# Side-chain swaps in a minibinder for a Streptomyces protein

The target is a putative mobile element protein from Streptomyces.

Target sequence: MSMSTFQVTMSGAAPKHRFLTTAAAVDDGAVMRLAVAGEIPVGVTDGTDLANGEEFTFSVSGRAVWEVEAGEGIDPGNMVRCGTLGKAFVCDPGDLYAVGMALDDAASAGTVIRVAPLRTVGMGGMAGTAPTINNVASPFASLTAAADAHNALLAALRTRGVIAGT

Starting minibinder: SEKELLIENILSMFDEAMGMMKKMGFKVDPEKFRRRFEARLREVLAGVGDDGVSDKTEYKAMQVLREVVMEALDAN

Predicted complex (target, then binder):
């Protein structure tokens, strides 16, 4: 558990269960606001709406999961991003704005879901679309066939950014 | 409503920007620029329904904010 907690002030209002981000620093305290689409959140509002100028205690490490209002239908296992008005929206697994994985189903906008936060460290996930590599017959028909299969596998790994070279 | 929530939050971002400019020594009249900004923001969002805020809507609102802040900087 992180021990980083501090007093923050709201810049603008935020409904419950929405992504929050940092606002411009103020000399006498941290300032937070409702996140907008494409921003990287640092936390979420709890089960209480926050008014403009309201002070509250914030923990940077926060909870193990975030409870966030869905902005659209979401399935468990979908990656989500911060979207409109700080709601959770589905995104591609490799999206630079992915913030976590949905743990609950939302049939449509309005459902509060649990999101497991994700930290992307540097160059993140696999690139592109998975190439097709089928199993080969056992045994290999020849050493040439084995080399071709090996090189096809290497090409597939290069396409996904797992290895370098030619 | 979602529209009013967006406007409130964009106005708060404006207030933060003006406060920062004042701390940096810029001479701004925040109340004059605030009224102008709110009017322009409401005009840009006039066609948006109360609960029809999308990513595109937010982008437009953020563009208005950036433009007005730049106008305030240019006035100094």

All structures and effects here are computed rather than measured, with each effect resting on how a prediction rates the interface.

## 1. E16N/E31A

E16N/E31A is predicted to bind far better than the starting design and becomes the reference. In binder helix 1, E16 hydrogen-bonds to target S11, whereas the shorter, neutral asparagine bonds to the backbone of target A24. Further along, binder M20 and K23 now lie against target V26, with K23 also bonding to its backbone. Position 31, in helix 2, has no lasting target contact before or after, so E16N is the likelier cause, though the swaps are not separated.

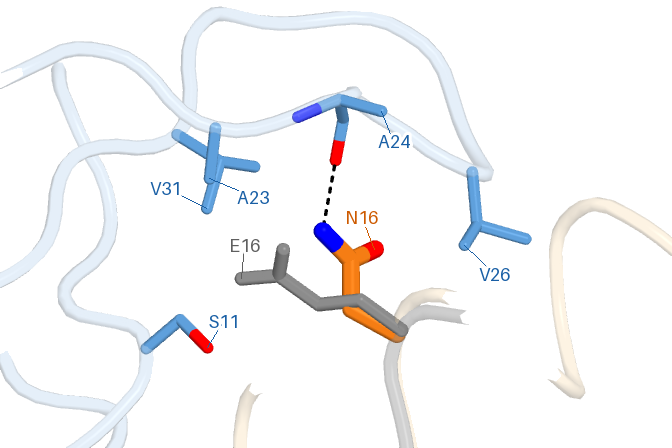
E16N near target S11, A24 and V26, with the old side chain gray, the new one orange and target residues blue. Dashes in these pictures mark polar contacts in a single prediction; the text goes by what most predictions agree on, which may be fewer bonds.

## 2. L5Y/N9E

With L5Y/N9E, predicted affinity decreases sharply. In the reference, binder L5 nestles among target A13, P15, L34 and L85, while binder N9 touches target G12 and L34 and hydrogen-bonds to the A13 backbone. The variant cannot be placed reliably. Tyrosine may crowd the nonpolar patch, and glutamate brings a charge while giving up the amide's hydrogen-bond donor.

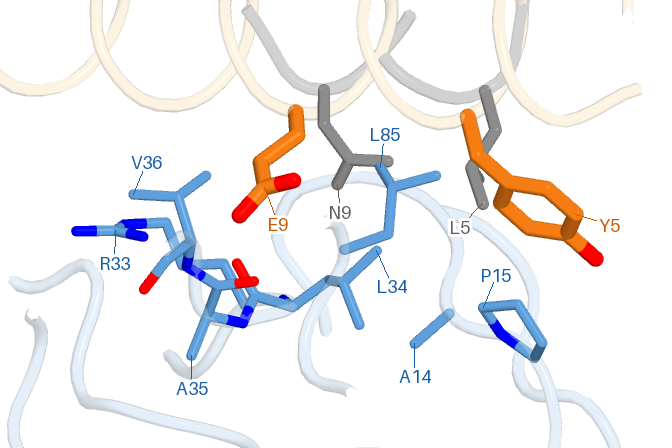
L5Y/N9E beside target P15, R33, L34, V36 and L85.

## 3. E8M/N16F

E8M/N16F scores below the reference. Binder position 8 only grazes the target with either side chain. F16 makes nonpolar contact with target A24 and V31 but cannot keep the asparagine's hydrogen bond. Elsewhere, binder N9 loses target L34, binder M20 loses target V26, and binder S12 no longer bonds to the target G12 backbone. The ring may be nudging helix 1 out of its seat.

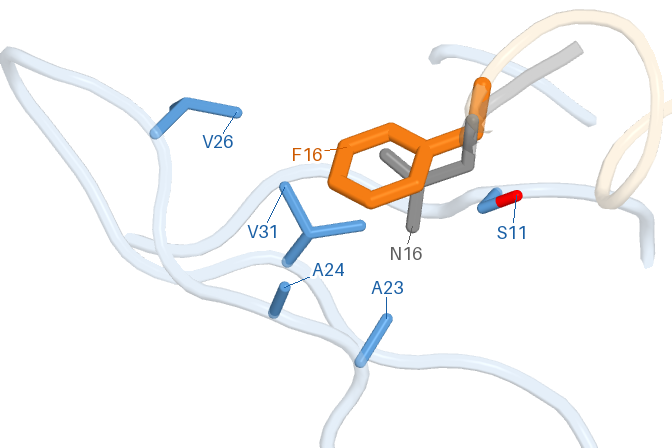
N16F with target A24, V26 and V31.

## 4. L5E/K23A

L5E/K23A is predicted to diminish binding greatly, and no dependable complex emerges. The first swap puts a carboxylate where leucine meets the target's nonpolar P15, L34 and L85, probably at a cost in desolvation. The second removes the lysine that rests against target V26 and bonds to its backbone. Either could account for the drop.

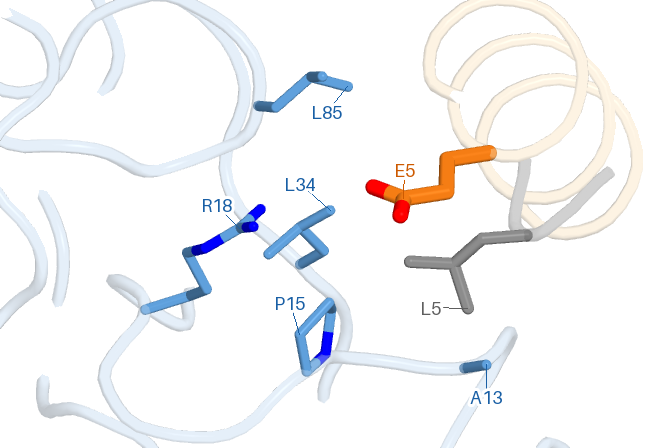
L5E among target A13, P15, R18, L34 and L85.

## 5. E2K/L6F

The E2K/L6F variant is predicted to bind far worse. In the reference, binder E2 and L6 both lean on target L85, and E2 forms a salt bridge with target K87. The variant's placement is uncertain, but lysine would plausibly repel K87, and phenylalanine may be too bulky beside L85.

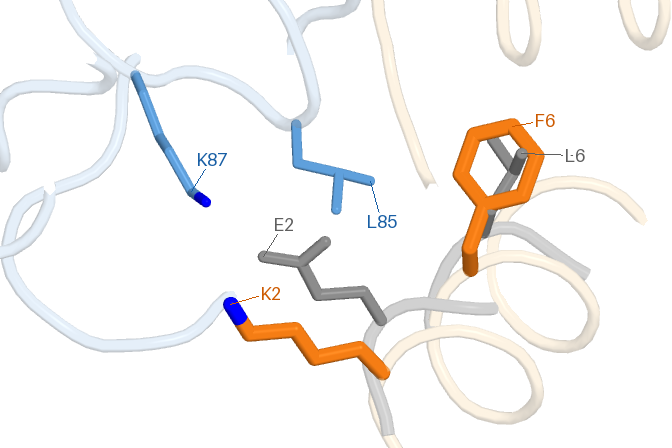
E2K/L6F laid onto the earlier design's pose, near target L85 and K87.

## 6. N9L/E58F

Predicted affinity decreases steeply for N9L/E58F. Binder E58, in helix 3, lies against target V36 and T84 and hydrogen-bonds to the backbone of target A37 and L85. Phenylalanine cannot make those bonds, nor can leucine replace the bond from binder N9 to target A13. Stripping these backbone groups of their partners may be why the variant has no convincing binding mode.

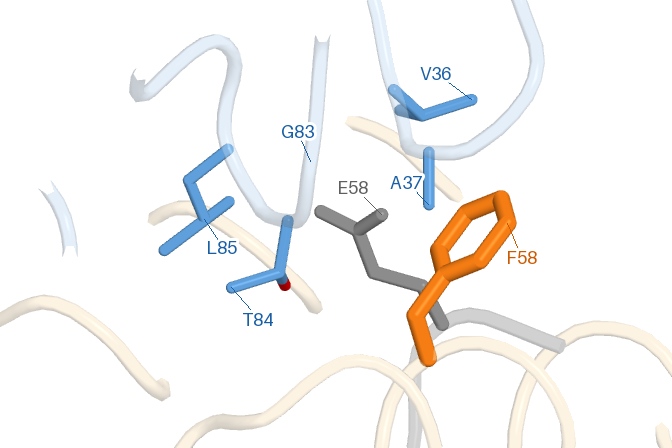
E58F next to target V36, A37, T84 and L85.

## 7. S12A/M20L

S12A/M20L is predicted to boost binding, and both swaps enter the reference. Binder A12 gives up the serine's hydrogen bond to the target G12 backbone and only brushes the surface. Binder L20 keeps the methionine's contact with target V26 but not with A24. The contacts therefore do not explain the gain. Alanine's preference for helices or leucine's lower flexibility might contribute.

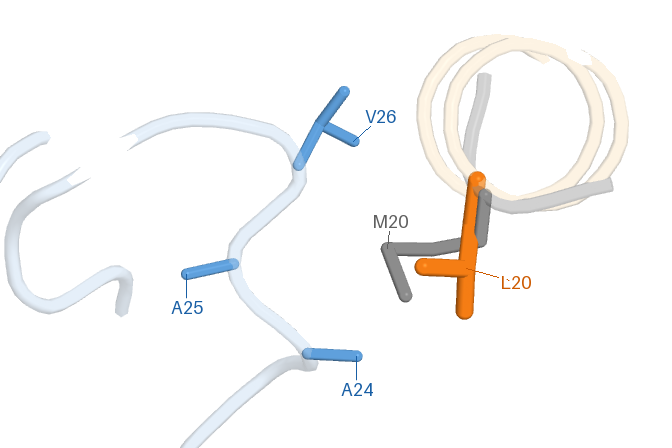
M20L alongside target A24, A25 and V26.

## 8. N9Q/E58I

N9Q/E58I scores far below the updated reference, with no trustworthy placement on the target. Glutamine keeps the amide of binder N9, but its extra methylene may spoil the reach to the target A13 backbone. Isoleucine removes the carboxylate that bonds to target A37 and L85, which could be enough by itself.

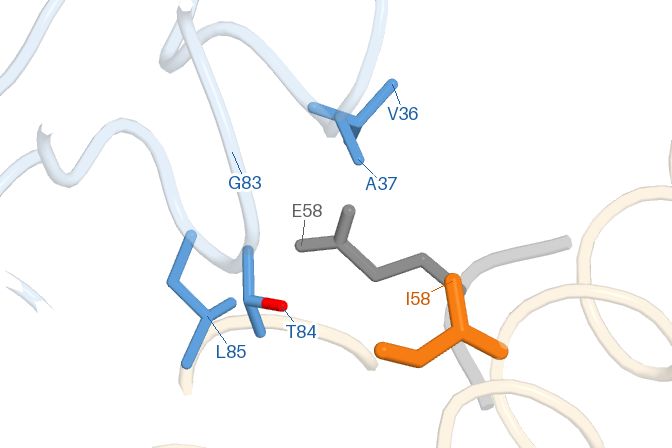
E58I overlaid on the earlier design's pose, with target V36, A37, T84 and L85.

## 9. L5Y/E58G

For L5Y/E58G, predicted affinity decreases by a wide margin. The binder's position is unresolved, so only the old contacts offer clues. Tyrosine may fit poorly between target P15, L34 and L85, while glycine forfeits the glutamate's hydrogen bonds and could loosen helix 3. Both L5Y variants so far also change a hydrogen-bonding residue, leaving the tyrosine's own cost unknown.

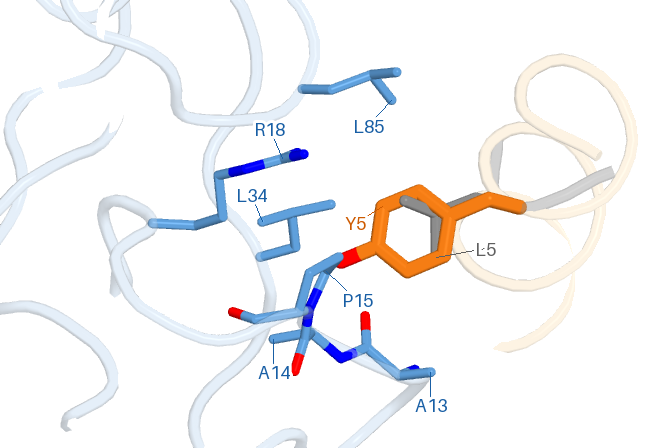
L5Y placed on the earlier design's pose, among target A13, P15, L34 and L85.

## 10. N16W/E58S

N16W/E58S is predicted to bind much worse, and its modelled complex is unreliable. Tryptophan puts a large ring where binder N16 bonds to the target A24 backbone. Serine is polar but probably too short to reach the backbone of target A37 and L85 as binder E58 does.

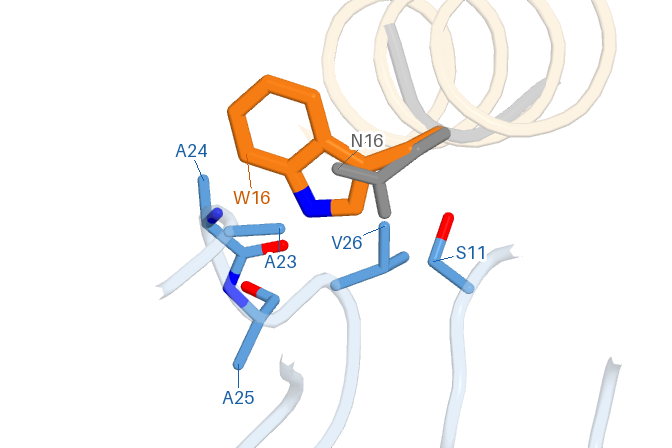
N16W superimposed on the earlier design's pose, near target S11, A24 and V26.

## 11. L5M/V53T

L5M/V53T is predicted to diminish binding. Binder M5 still touches target P15 and L85 but loses A13 and L34, suggesting that branched leucine fills this patch better. In the binder's loop, T53 trades valine's packing against target T84 and L85 for a hydrogen bond to T84. Binder E58 also gains a bond to T84, while binder D55 loses some of its own and binder N9 slips off target G12. The new bonds apparently do not repay these losses.

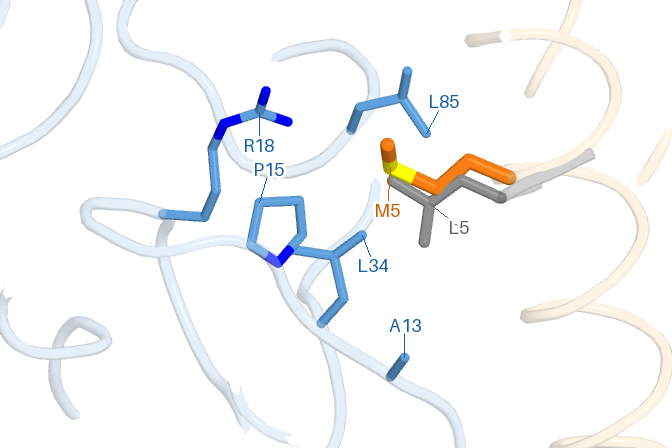
L5M surrounded by target A13, P15, L34 and L85.

## 12. E2I/L6V

E2I/L6V scores far below the reference and has no well-defined bound position. Isoleucine cannot form the salt bridge to target K87, and valine may fall short of target L85. Both are also β-branched, which could weaken the start of binder helix 1.

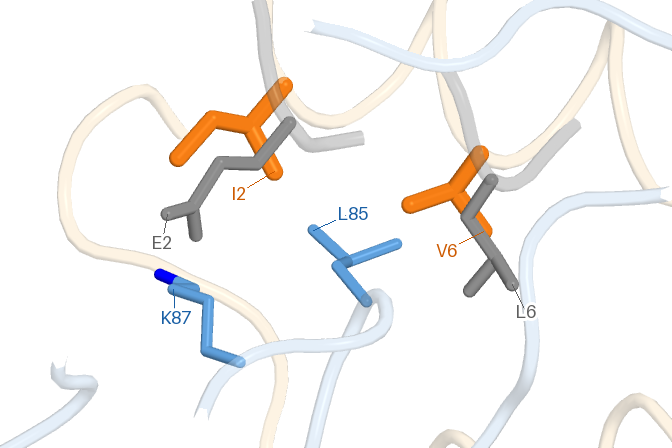
E2I/L6V on the earlier design's pose, beside target L85 and K87.

## 13. M13W/E58I

With M13W/E58I, the binder is predicted to bind far worse. In the reference, binder M13 lies along target R33, where a rigid indole might fit less easily. No credible complex is available to check this, and the loss of binder E58, common to several large drops already, is the stronger suspect.

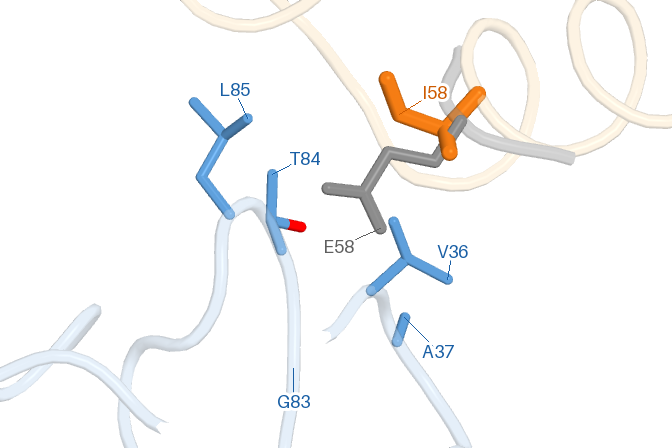
E58I laid onto the earlier design's pose, by target V36, A37, T84 and L85.

## 14. F14L/F37L

Predicted affinity increases with F14L/F37L, which becomes the reference. Neither binder position, in helices 1 and 2 respectively, makes sustained contact with the target before or after. The bonding around target T84 shifts nonetheless: binder V53 exchanges packing for a hydrogen bond from its own backbone, binder E58 gains a bond, and binder D55 keeps only its bond to the T84 backbone. The smaller side chains may act indirectly, by changing how the helices settle together.

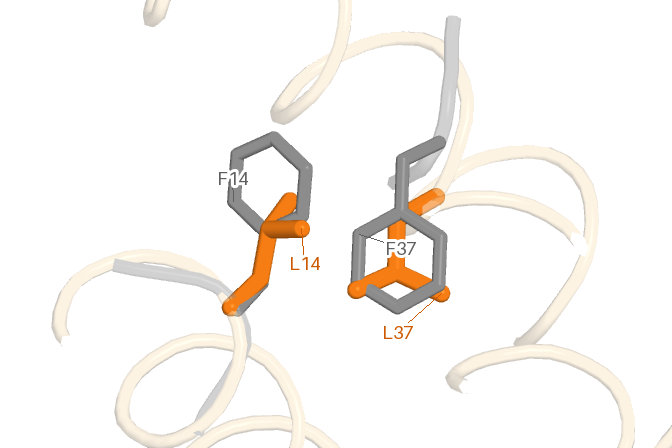
F14L/F37L in the binder, with no target residue close enough to be drawn.

## 15. M13Q/E58I

M13Q/E58I is predicted to diminish binding severely, leaving the arrangement of the complex in doubt. Glutamine replaces the methionine beside target R33, and isoleucine removes the glutamate's bonds to target A37, L85 and now T84. E58I has fared similarly with three different partner swaps, which points to position 58 and says little about position 13.

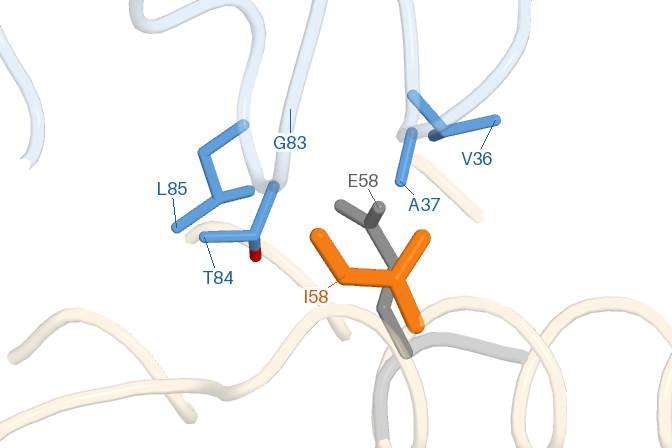
E58I set onto the earlier design's pose, near target V36, A37, G83, T84 and L85.

## 16. E2D/G19A

E2D/G19A leaves predicted affinity about unchanged and is not carried forward. Though shorter, binder D2 keeps both the contact with target L85 and the salt bridge to target K87. Binder A19 rests against target V26, which glycine only skims, but the pair brings no clear net benefit.

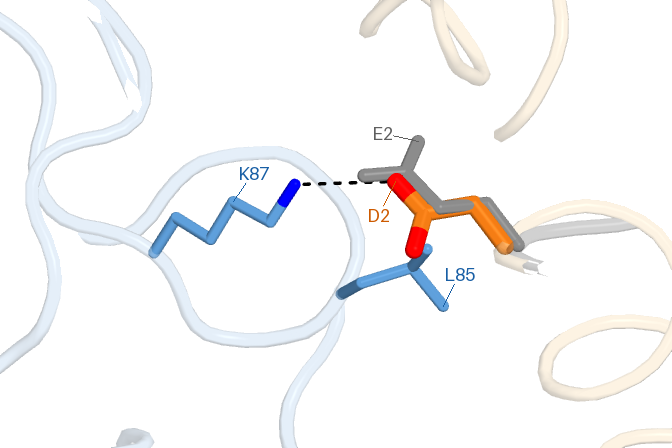
E2D with target L85 and K87.

## The resulting design and what the target favors

The best design overall is variant 14, which carries S12A/F14L/E16N/M20L/E31A/F37L. Its interface is confidently modelled, and it is predicted to bind far better than the start.

Final sequence: SEKELLIENILAMLDNAMGLMKKMGFKVDPAKFRRRLEARLREVLAGVGDDGVSDKTEYKAMQVLREVVMEALDAN

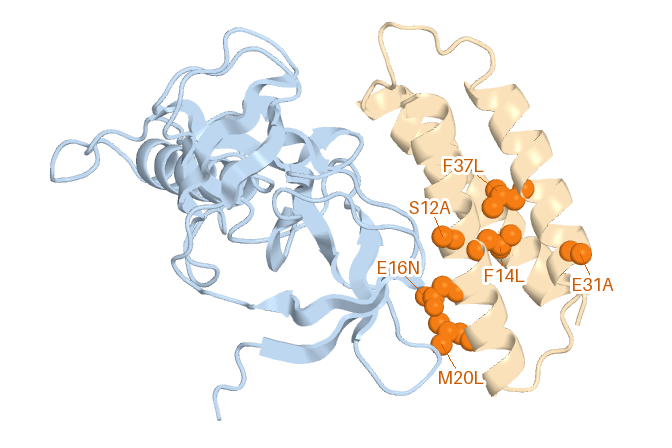
The whole final complex, with the target pale blue, the binder pale orange and side chains that differ from the start as orange spheres.

Because the swaps come in pairs, preferences at single positions are inferences. At the start of binder helix 1, the predictions favor an acid at position 2 for target K87, with leucines at 5 and 6 against target L85 and L5 also reaching target A13, P15 and L34. They favor asparagines at binder 9 and 16, bonded to the backbone of target A13 and A24. Binder M13 covers target R33, binder L20 and K23 meet target V26, and K23 also pairs with target D27.

In the binder's loop and helix 3, the favored arrangement has V53 against target L85, D55 paired with target R81, M62 against target V36 and, especially, a glutamate at 58 bonded to the backbone of target A37 and L85. Away from the interface, leucines at binder 14 and 37 together score above phenylalanines.

The predictions argue against replacing binder E58, losing the negative charge at position 2, putting a charged, aromatic or unbranched side chain at 5, or exchanging the asparagines at 9 and 16 for larger residues.